Client: A tyrosine on a strand of my target, a sporulation protein from Eubacteriales, meets both chains of my antibody Fv.

The target: MKKKEQWRENLVEALEIPRDLALKESVFTVTGKSQIQIGNYRSILRYEPQELIILTFSGKLVVHGKGLKILWYTPEEMQIEGILSEIILER

The starting Fv: VH: EVQLVESGAEVKKPGSSVKVSCKASGDNFNSYAYSWVRQAPGQGLEWMGGIDLIPRFTNYAQKFQGRVTITADESTSTAYMELSSLRSEDTAVYYCARRDFTYDKKKRKNKLDEVWGQGTTVTVSS VL: QSALTQPASVSGSLGQSVTISCTGSSSDIGDDVSISWYQQHPGKAPNLMIYDSNRASGVSNRFSGSKSGNTASLTISGLQAEDEADYYCSSNPLLLPEVFGGGTKLTVL

The two are predicted to dock like this:
Amino acid sequence: MKKKEQWRENLVEALEIPRDLALKESVFTVTGKSQIQIGNYRSILRYEPQELIILTFSGKLVVHGKGLKILWYTPEEMQIEGILSEIILER
Amino acid sequence: EVQLVESGAEVKKPGSSVKVSCKASGDNFNSYAYSWVRQAPGQGLEWMGGIDLIPRFTNYAQKFQGRVTITADESTSTAYMELSSLRSEDTAVYYCARRDFTYDKKKRKNKLDEVWGQGTTVTVSS
Amino acid sequence: QSALTQPASVSGSLGQSVTISCTGSSSDIGDDVSISWYQQHPGKAPNLMIYDSNRASGVSNRFSGSKSGNTASLTISGLQAEDEADYYCSSNPLLLPEVFGGGTKLTVL
Repeated sequence: MKKKEQWRENLVEALEIPRDLALKESVFTVTGKSQIQIGNYRSILRYEPQELIILTFSGKLVVHGKGLKILWYTPEEMQIEGILSEIILER
Repeated sequence: EVQLVESGAEVKKPGSSVKVSCKASGDNFNSYAYSWVRQAPGQGLEWMGGIDLIPRFTNYAQKFQGRVTITADESTSTAYMELSSLRSEDTAVYYCARRDFTYDKKKRKNKLDEVWGQGTTVTVSS
Repeated sequence: QSALTQPASVSGSLGQSVTISCTGSSSDIGDDVSISWYQQHPGKAPNLMIYDSNRASGVSNRFSGSKSGNTASLTISGLQAEDEADYYCSSNPLLLPEVFGGGTKLTVL
């Protein structure tokens, strides 16, 4: 039980990059299996219900799932919602 | 007050290409999306495609995929639509529209305002 | 054939209300899809009236939009002569392809 909880906490910390504003690095936050918020993105490379690919300053964010949609965006951040199956960070 | 000024009317032969320009007045060209819609004589509106600058993203109606190219030149605040391999069926008025999306966090809804160009008549005849 | 179905024409008398319908599939007009309404006078560019049940800037409160199931509705109250125009609904999701209905000619009697 403690190892399972520690793995979840380590995963959340590993997915967060707090240096984004100082270094112009991209930040993404995954909430549960349904929400992704991206900061400091550049472009959308692919946008389909099953596959969303976002170019960031750190490489590509590839999202697989169902019913993927961009709920809103600003020049600085974007909110993605849907049923998330797989998240891939490509360099 | 924002205005979109489209290029002048064109007469083209079948098989050629046309490139329509849409110059936006005002500041912050990059903060908006630009959409292209055409209307054949006596017919309804038909979306062709559009471009967002931030995030950079261009999307096309499947009907026009492979024939249409939508671009933007930030230095001149101008969006472009180029349609190739013209046919008589492409005779239409071509509109550009500037799309201003804002998100209302309290209502959790997007708001949209648009400004439209006056249209560019393209006539394709042999 | 448009994926969004509108009546070809509707009519109403000055001062009355009219409703224009727009029906489509759940993928084109369902709960998660934003619907737009456009007004177009002869020889003029379209003008955005309604997006996702909200009026665009400068649009009279006589115009309202609603959606239930796979049907969106534009209601124009207190009809005026200037309301005589063509009206288009549009499936207009953020960053995704837009789809227009076939249009409805409104005649003010």

Consultant: That is Y73, numbering sequentially along each chain rather than by an antibody scheme. However plausible they seem, the structures and binding effects we discuss are computed, not measured.

Client: How does the variant with heavy-chain I54R and P55V fare against the start?

Consultant: Far better, by prediction, and it becomes the working design. In CDR-H2, residue 54 moves from target P75 to Y73. V55 keeps proline's contacts with target Y41, I44 and Y73, gives up S43 and M78, and forms a backbone hydrogen bond with I44, while heavy-chain R56 loses its backbone bonds to target R42 and I44. Valine has the backbone NH that proline lacks, which may suit this strand, though either edit could contribute.

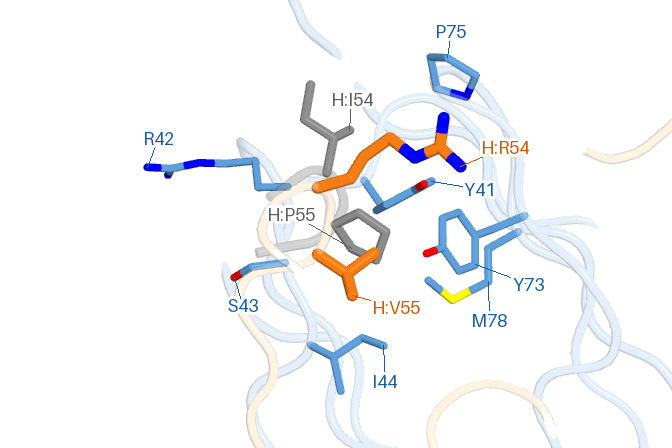
Heavy-chain I54R and P55V near target Y41, I44, Y73 and P75, with old side chains gray, new ones orange and target residues blue. Each close-up shows one of several predicted models, with close polar atoms joined by dashes; the text goes by what most predictions agree on, which may be fewer bonds.

Client: Tell me plainly whether heavy-chain R54M with light-chain L95W helps or harms.

Consultant: It harms predicted binding badly. M54 reaches target T74 and P75 as well as Y73. In CDR-L3, however, W95 loses leucine's contact with target Y47, and its neighbours L94 and L96 lose target I70 and Y47 respectively. Tryptophan may be too bulky here.

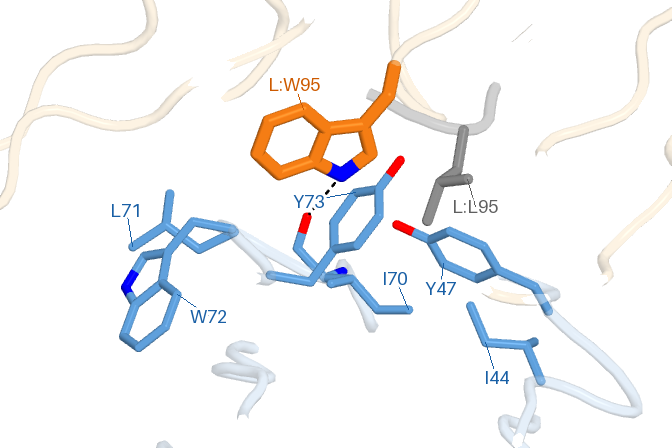
Light-chain L95W near target Y47, I70 and Y73.

Client: Verdict on heavy-chain R56Y with light-chain L95F?

Consultant: Strongly detrimental, as modelled. R56 rests against target S43, whereas Y56 only grazes R42 and S43. F95 loses target Y47, and the pose shifts: light-chain L94 trades target I70 and Y73 for Y47, which light-chain L96 leaves. Either ring could be disturbing the fit.

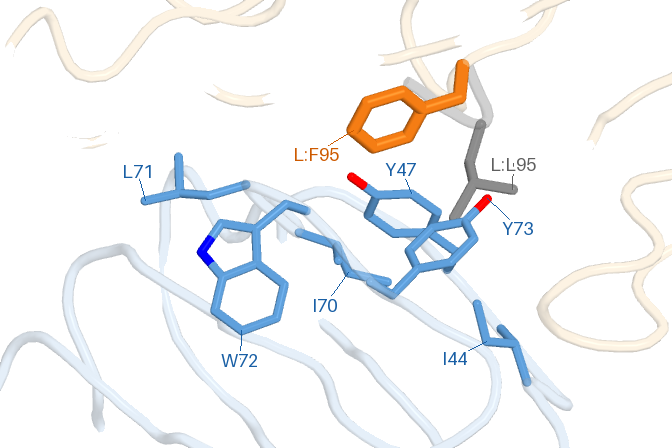
Light-chain L95F near target Y47, I70 and Y73.

Client: Does heavy-chain K106R weaken binding?

Consultant: No, predicted binding looks unaffected. Neither side chain makes lasting target contact from this CDR-H3 position, and the charge is preserved. The working design keeps lysine.

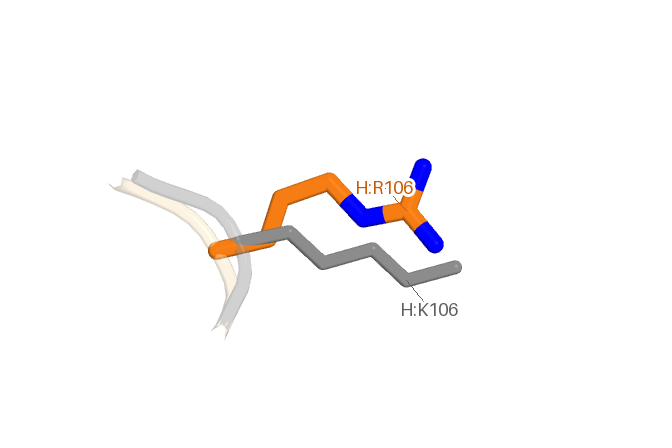
Heavy-chain K106R, with no target residue close enough to draw.

Client: Does binding survive heavy-chain D52E and V55G intact?

Consultant: No, it is predicted to weaken sharply. No reliable pose emerges, so the new contacts are unknown. Longer glutamate might spoil D52's hydrogen bond to target Y73, while glycine removes the side chain that lies against target Y41, I44 and Y73.

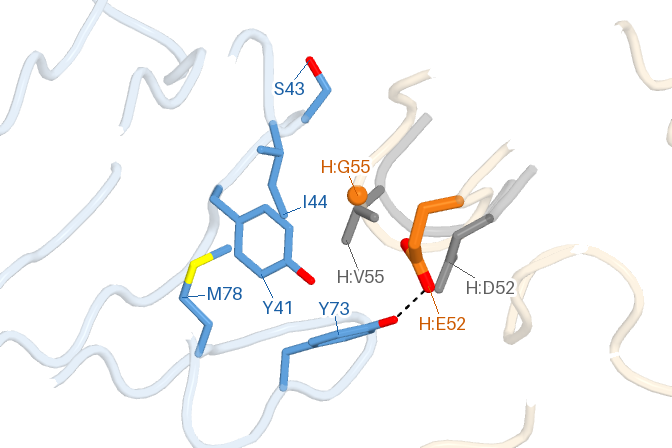
Heavy-chain D52E and V55G near target Y41, I44 and Y73.

Client: Would heavy-chain V55L with light-chain L94Y be a step backward?

Consultant: Yes, computed binding worsens greatly, again without a dependable pose. V55 fits against target Y41, I44 and Y73, and L94 against I70 and Y73. Both replacements are larger, so crowding is possible, but that is inference.

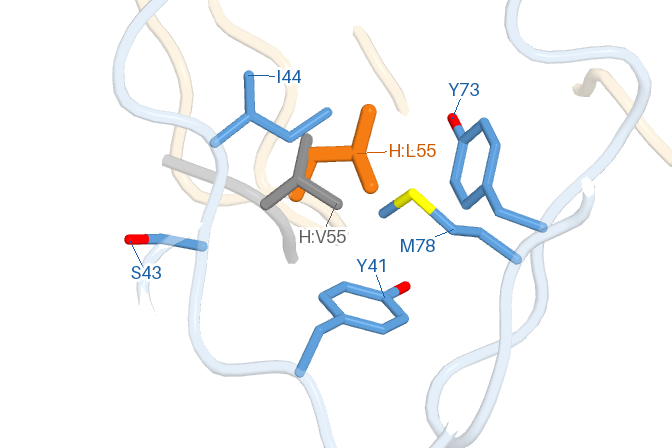
Heavy-chain V55L near target Y41, I44 and Y73.

Client: How does heavy-chain Y103M with K105R fare against the working design?

Consultant: Worse, in the predictions. In CDR-H3, methionine still touches target W72 as tyrosine does, but R105 drops lysine's salt bridge to target E77, so positive charge alone seems insufficient. Heavy-chain N110 also loses its hydrogen bond to the backbone of target L71.

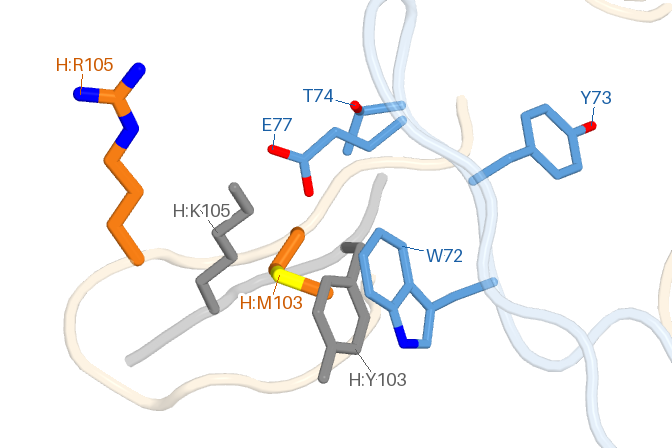
Heavy-chain Y103M and K105R near target W72 and E77.

Client: Do heavy-chain N110K and light-chain L95G help or harm?

Consultant: They harm modelled binding severely. K110 gives up the bond to target L71 and merely brushes W72. G95 leaves target Y47 and scarcely reaches I70 and Y73, probably leaving a hydrophobic gap. The Fv shifts, bringing heavy-chain F101 onto target Y73 and T74, while heavy-chain R54 and R56 lose their packing.

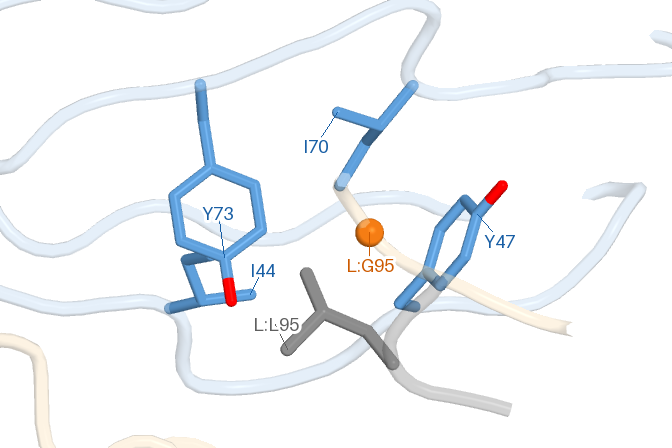
Light-chain L95G near target Y47, I70 and Y73.

Client: Your verdict on heavy-chain K105E with light-chain L96I?

Consultant: Predicted to be very detrimental. E105 loses the salt bridge, as expected when its charge matches that of target E77. I96 still meets target Y47, but light-chain L94 and L95 both come away from target I70. Charge reversal, altered branching or both may be responsible.

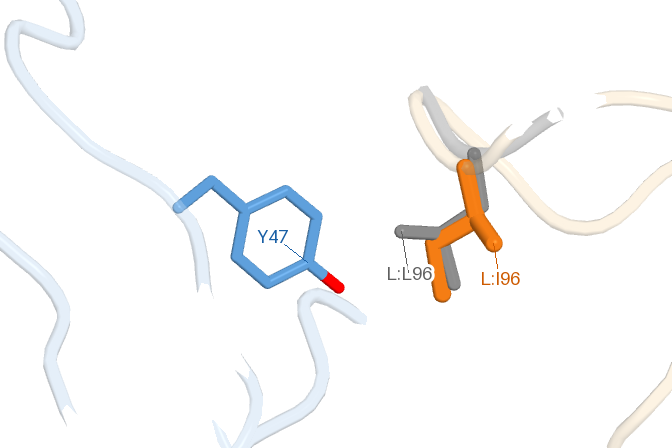
Light-chain L96I beside target Y47.

Client: Does heavy-chain N28T weaken binding?

Consultant: No, computed binding is about the same. This CDR-H1 position has no stable contact with the target either way, and the edit is not kept.

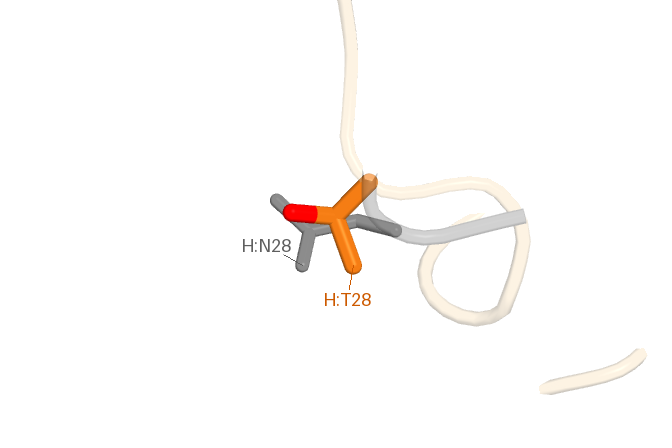
Heavy-chain N28T, with no target residue near enough to show.

Client: Does binding survive heavy-chain Y103F intact?

Consultant: Yes, intact by prediction. Phenylalanine lies against target W72 just as tyrosine does, suggesting the hydroxyl is dispensable. With no clear gain, Y103 stays.

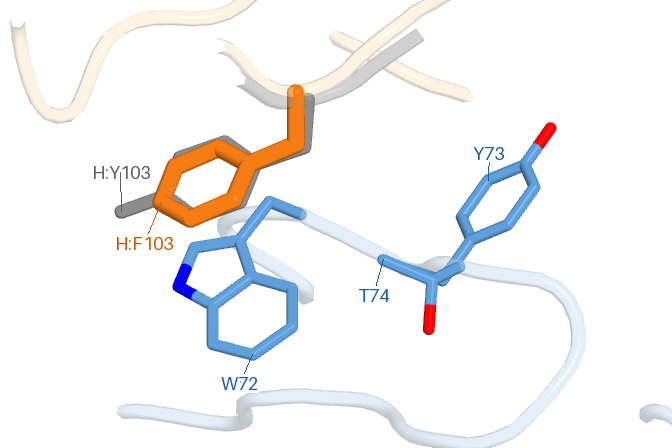
Heavy-chain Y103F near target W72, Y73 and T74.

Client: Would heavy-chain S31R with R54I be a step backward?

Consultant: No, a predicted step forward, and both enter the working design. The restored isoleucine touches target Y73, as arginine does. Heavy-chain D52 adds packing on that ring, while light-chain L94 loses target I70. Residue 31, in CDR-H1, has no persistent contact before or after. Neither edit is isolated, but arginine at 54 appears unnecessary for the earlier gain.

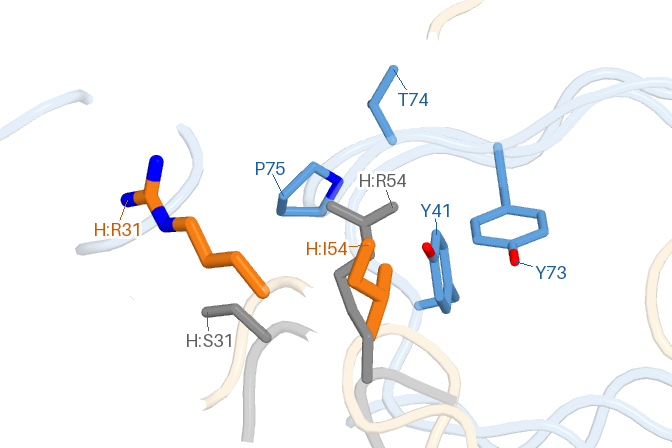
Heavy-chain S31R and R54I, shown with target Y41, Y73, T74 and P75.

Client: How do heavy-chain N28T and K106R fare together on this working design?

Consultant: About equally, as modelled. Neither position engages the target steadily, matching their separate steps, and neither edit is carried forward.

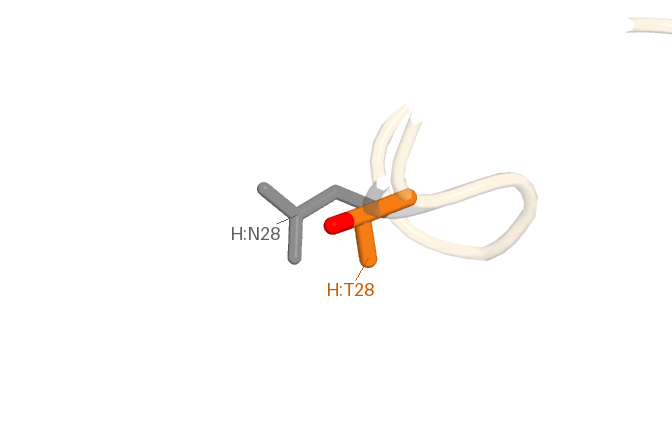
Heavy-chain N28T, with no target residue within drawing range.

Client: Plainly, do light-chain L95Y and L96V help or harm?

Consultant: They harm expected binding greatly. Y95 keeps leucine's partners, adds target I44 and hydrogen-bonds to Y73, while V96 still meets target Y47. Light-chain L94 loses target Y73 as heavy-chain F101 gains it. These contacts do not readily explain so large a drop.

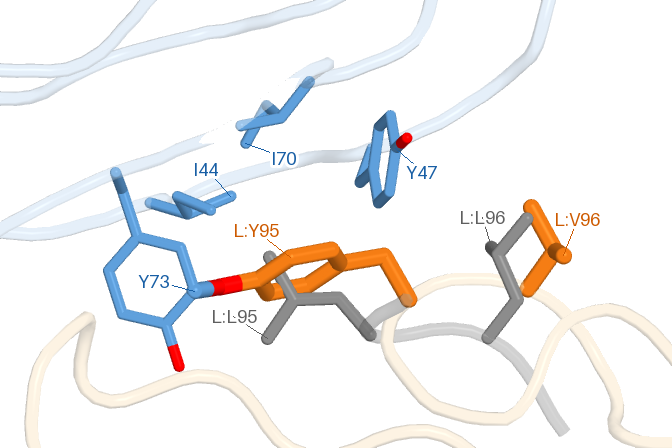
Light-chain L95Y and L96V near target I44, Y47, I70 and Y73.

Client: Verdict on heavy-chain L112A?

Consultant: Beneficial in the predictions, and it is kept. Neither leucine nor alanine holds a target contact, but nearby heavy-chain T102 now rests on target Y73, and heavy-chain Y103 forms a backbone-to-backbone hydrogen bond with it. Heavy-chain N110 releases target L71. The smaller side chain may let CDR-H3 settle differently along the strand.

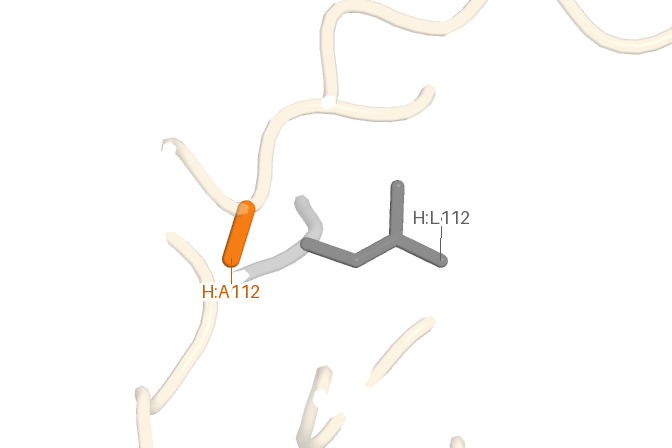
Heavy-chain L112A, with no target residue close enough to appear.

Client: Which design comes out best overall?

Consultant: The one carrying heavy-chain S31R, P55V and L112A, predicted to bind far better than the start.

Its sequence: VH: EVQLVESGAEVKKPGSSVKVSCKASGDNFNRYAYSWVRQAPGQGLEWMGGIDLIVRFTNYAQKFQGRVTITADESTSTAYMELSSLRSEDTAVYYCARRDFTYDKKKRKNKADEVWGQGTTVTVSS VL: QSALTQPASVSGSLGQSVTISCTGSSSDIGDDVSISWYQQHPGKAPNLMIYDSNRASGVSNRFSGSKSGNTASLTISGLQAEDEADYYCSSNPLLLPEVFGGGTKLTVL

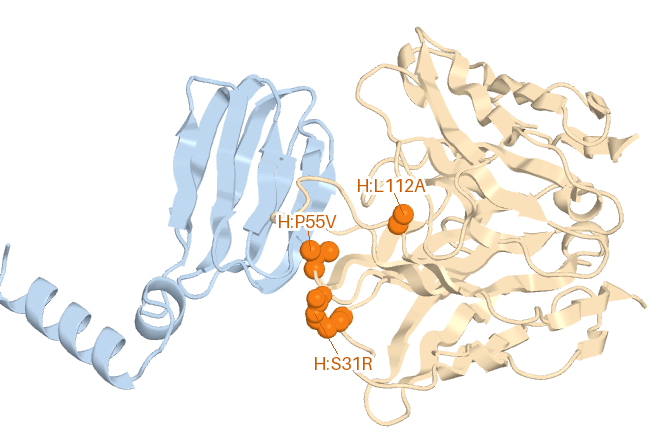
The whole final complex, target pale blue and binder pale orange, with side chains that differ from the start as orange spheres.

Client: So what does this target want from a binder?

Consultant: The predictions favor surrounding target Y73 and hydrogen-bonding to the backbone of the site's strands. In the heavy chain, that means short, acidic D52 and hydrophobic I54 at target Y73, compact V55 pairing with target I44, and aromatic F57 over I44 and Y47. Heavy-chain 103 accepts tyrosine or phenylalanine against target W72, and alanine is preferred to leucine at heavy-chain 112.

They also favor keeping light-chain leucines 94 to 96 over target Y47, I70 and Y73. Salt bridges join heavy-chain K105 to target E77 and light-chain D32 to target K69, although D32, like F57, is never varied.

They argue against aromatics or glycine at light-chain 95, glycine or leucine at heavy-chain 55, and replacing heavy-chain K105, with the caution that each of those warnings comes from paired edits.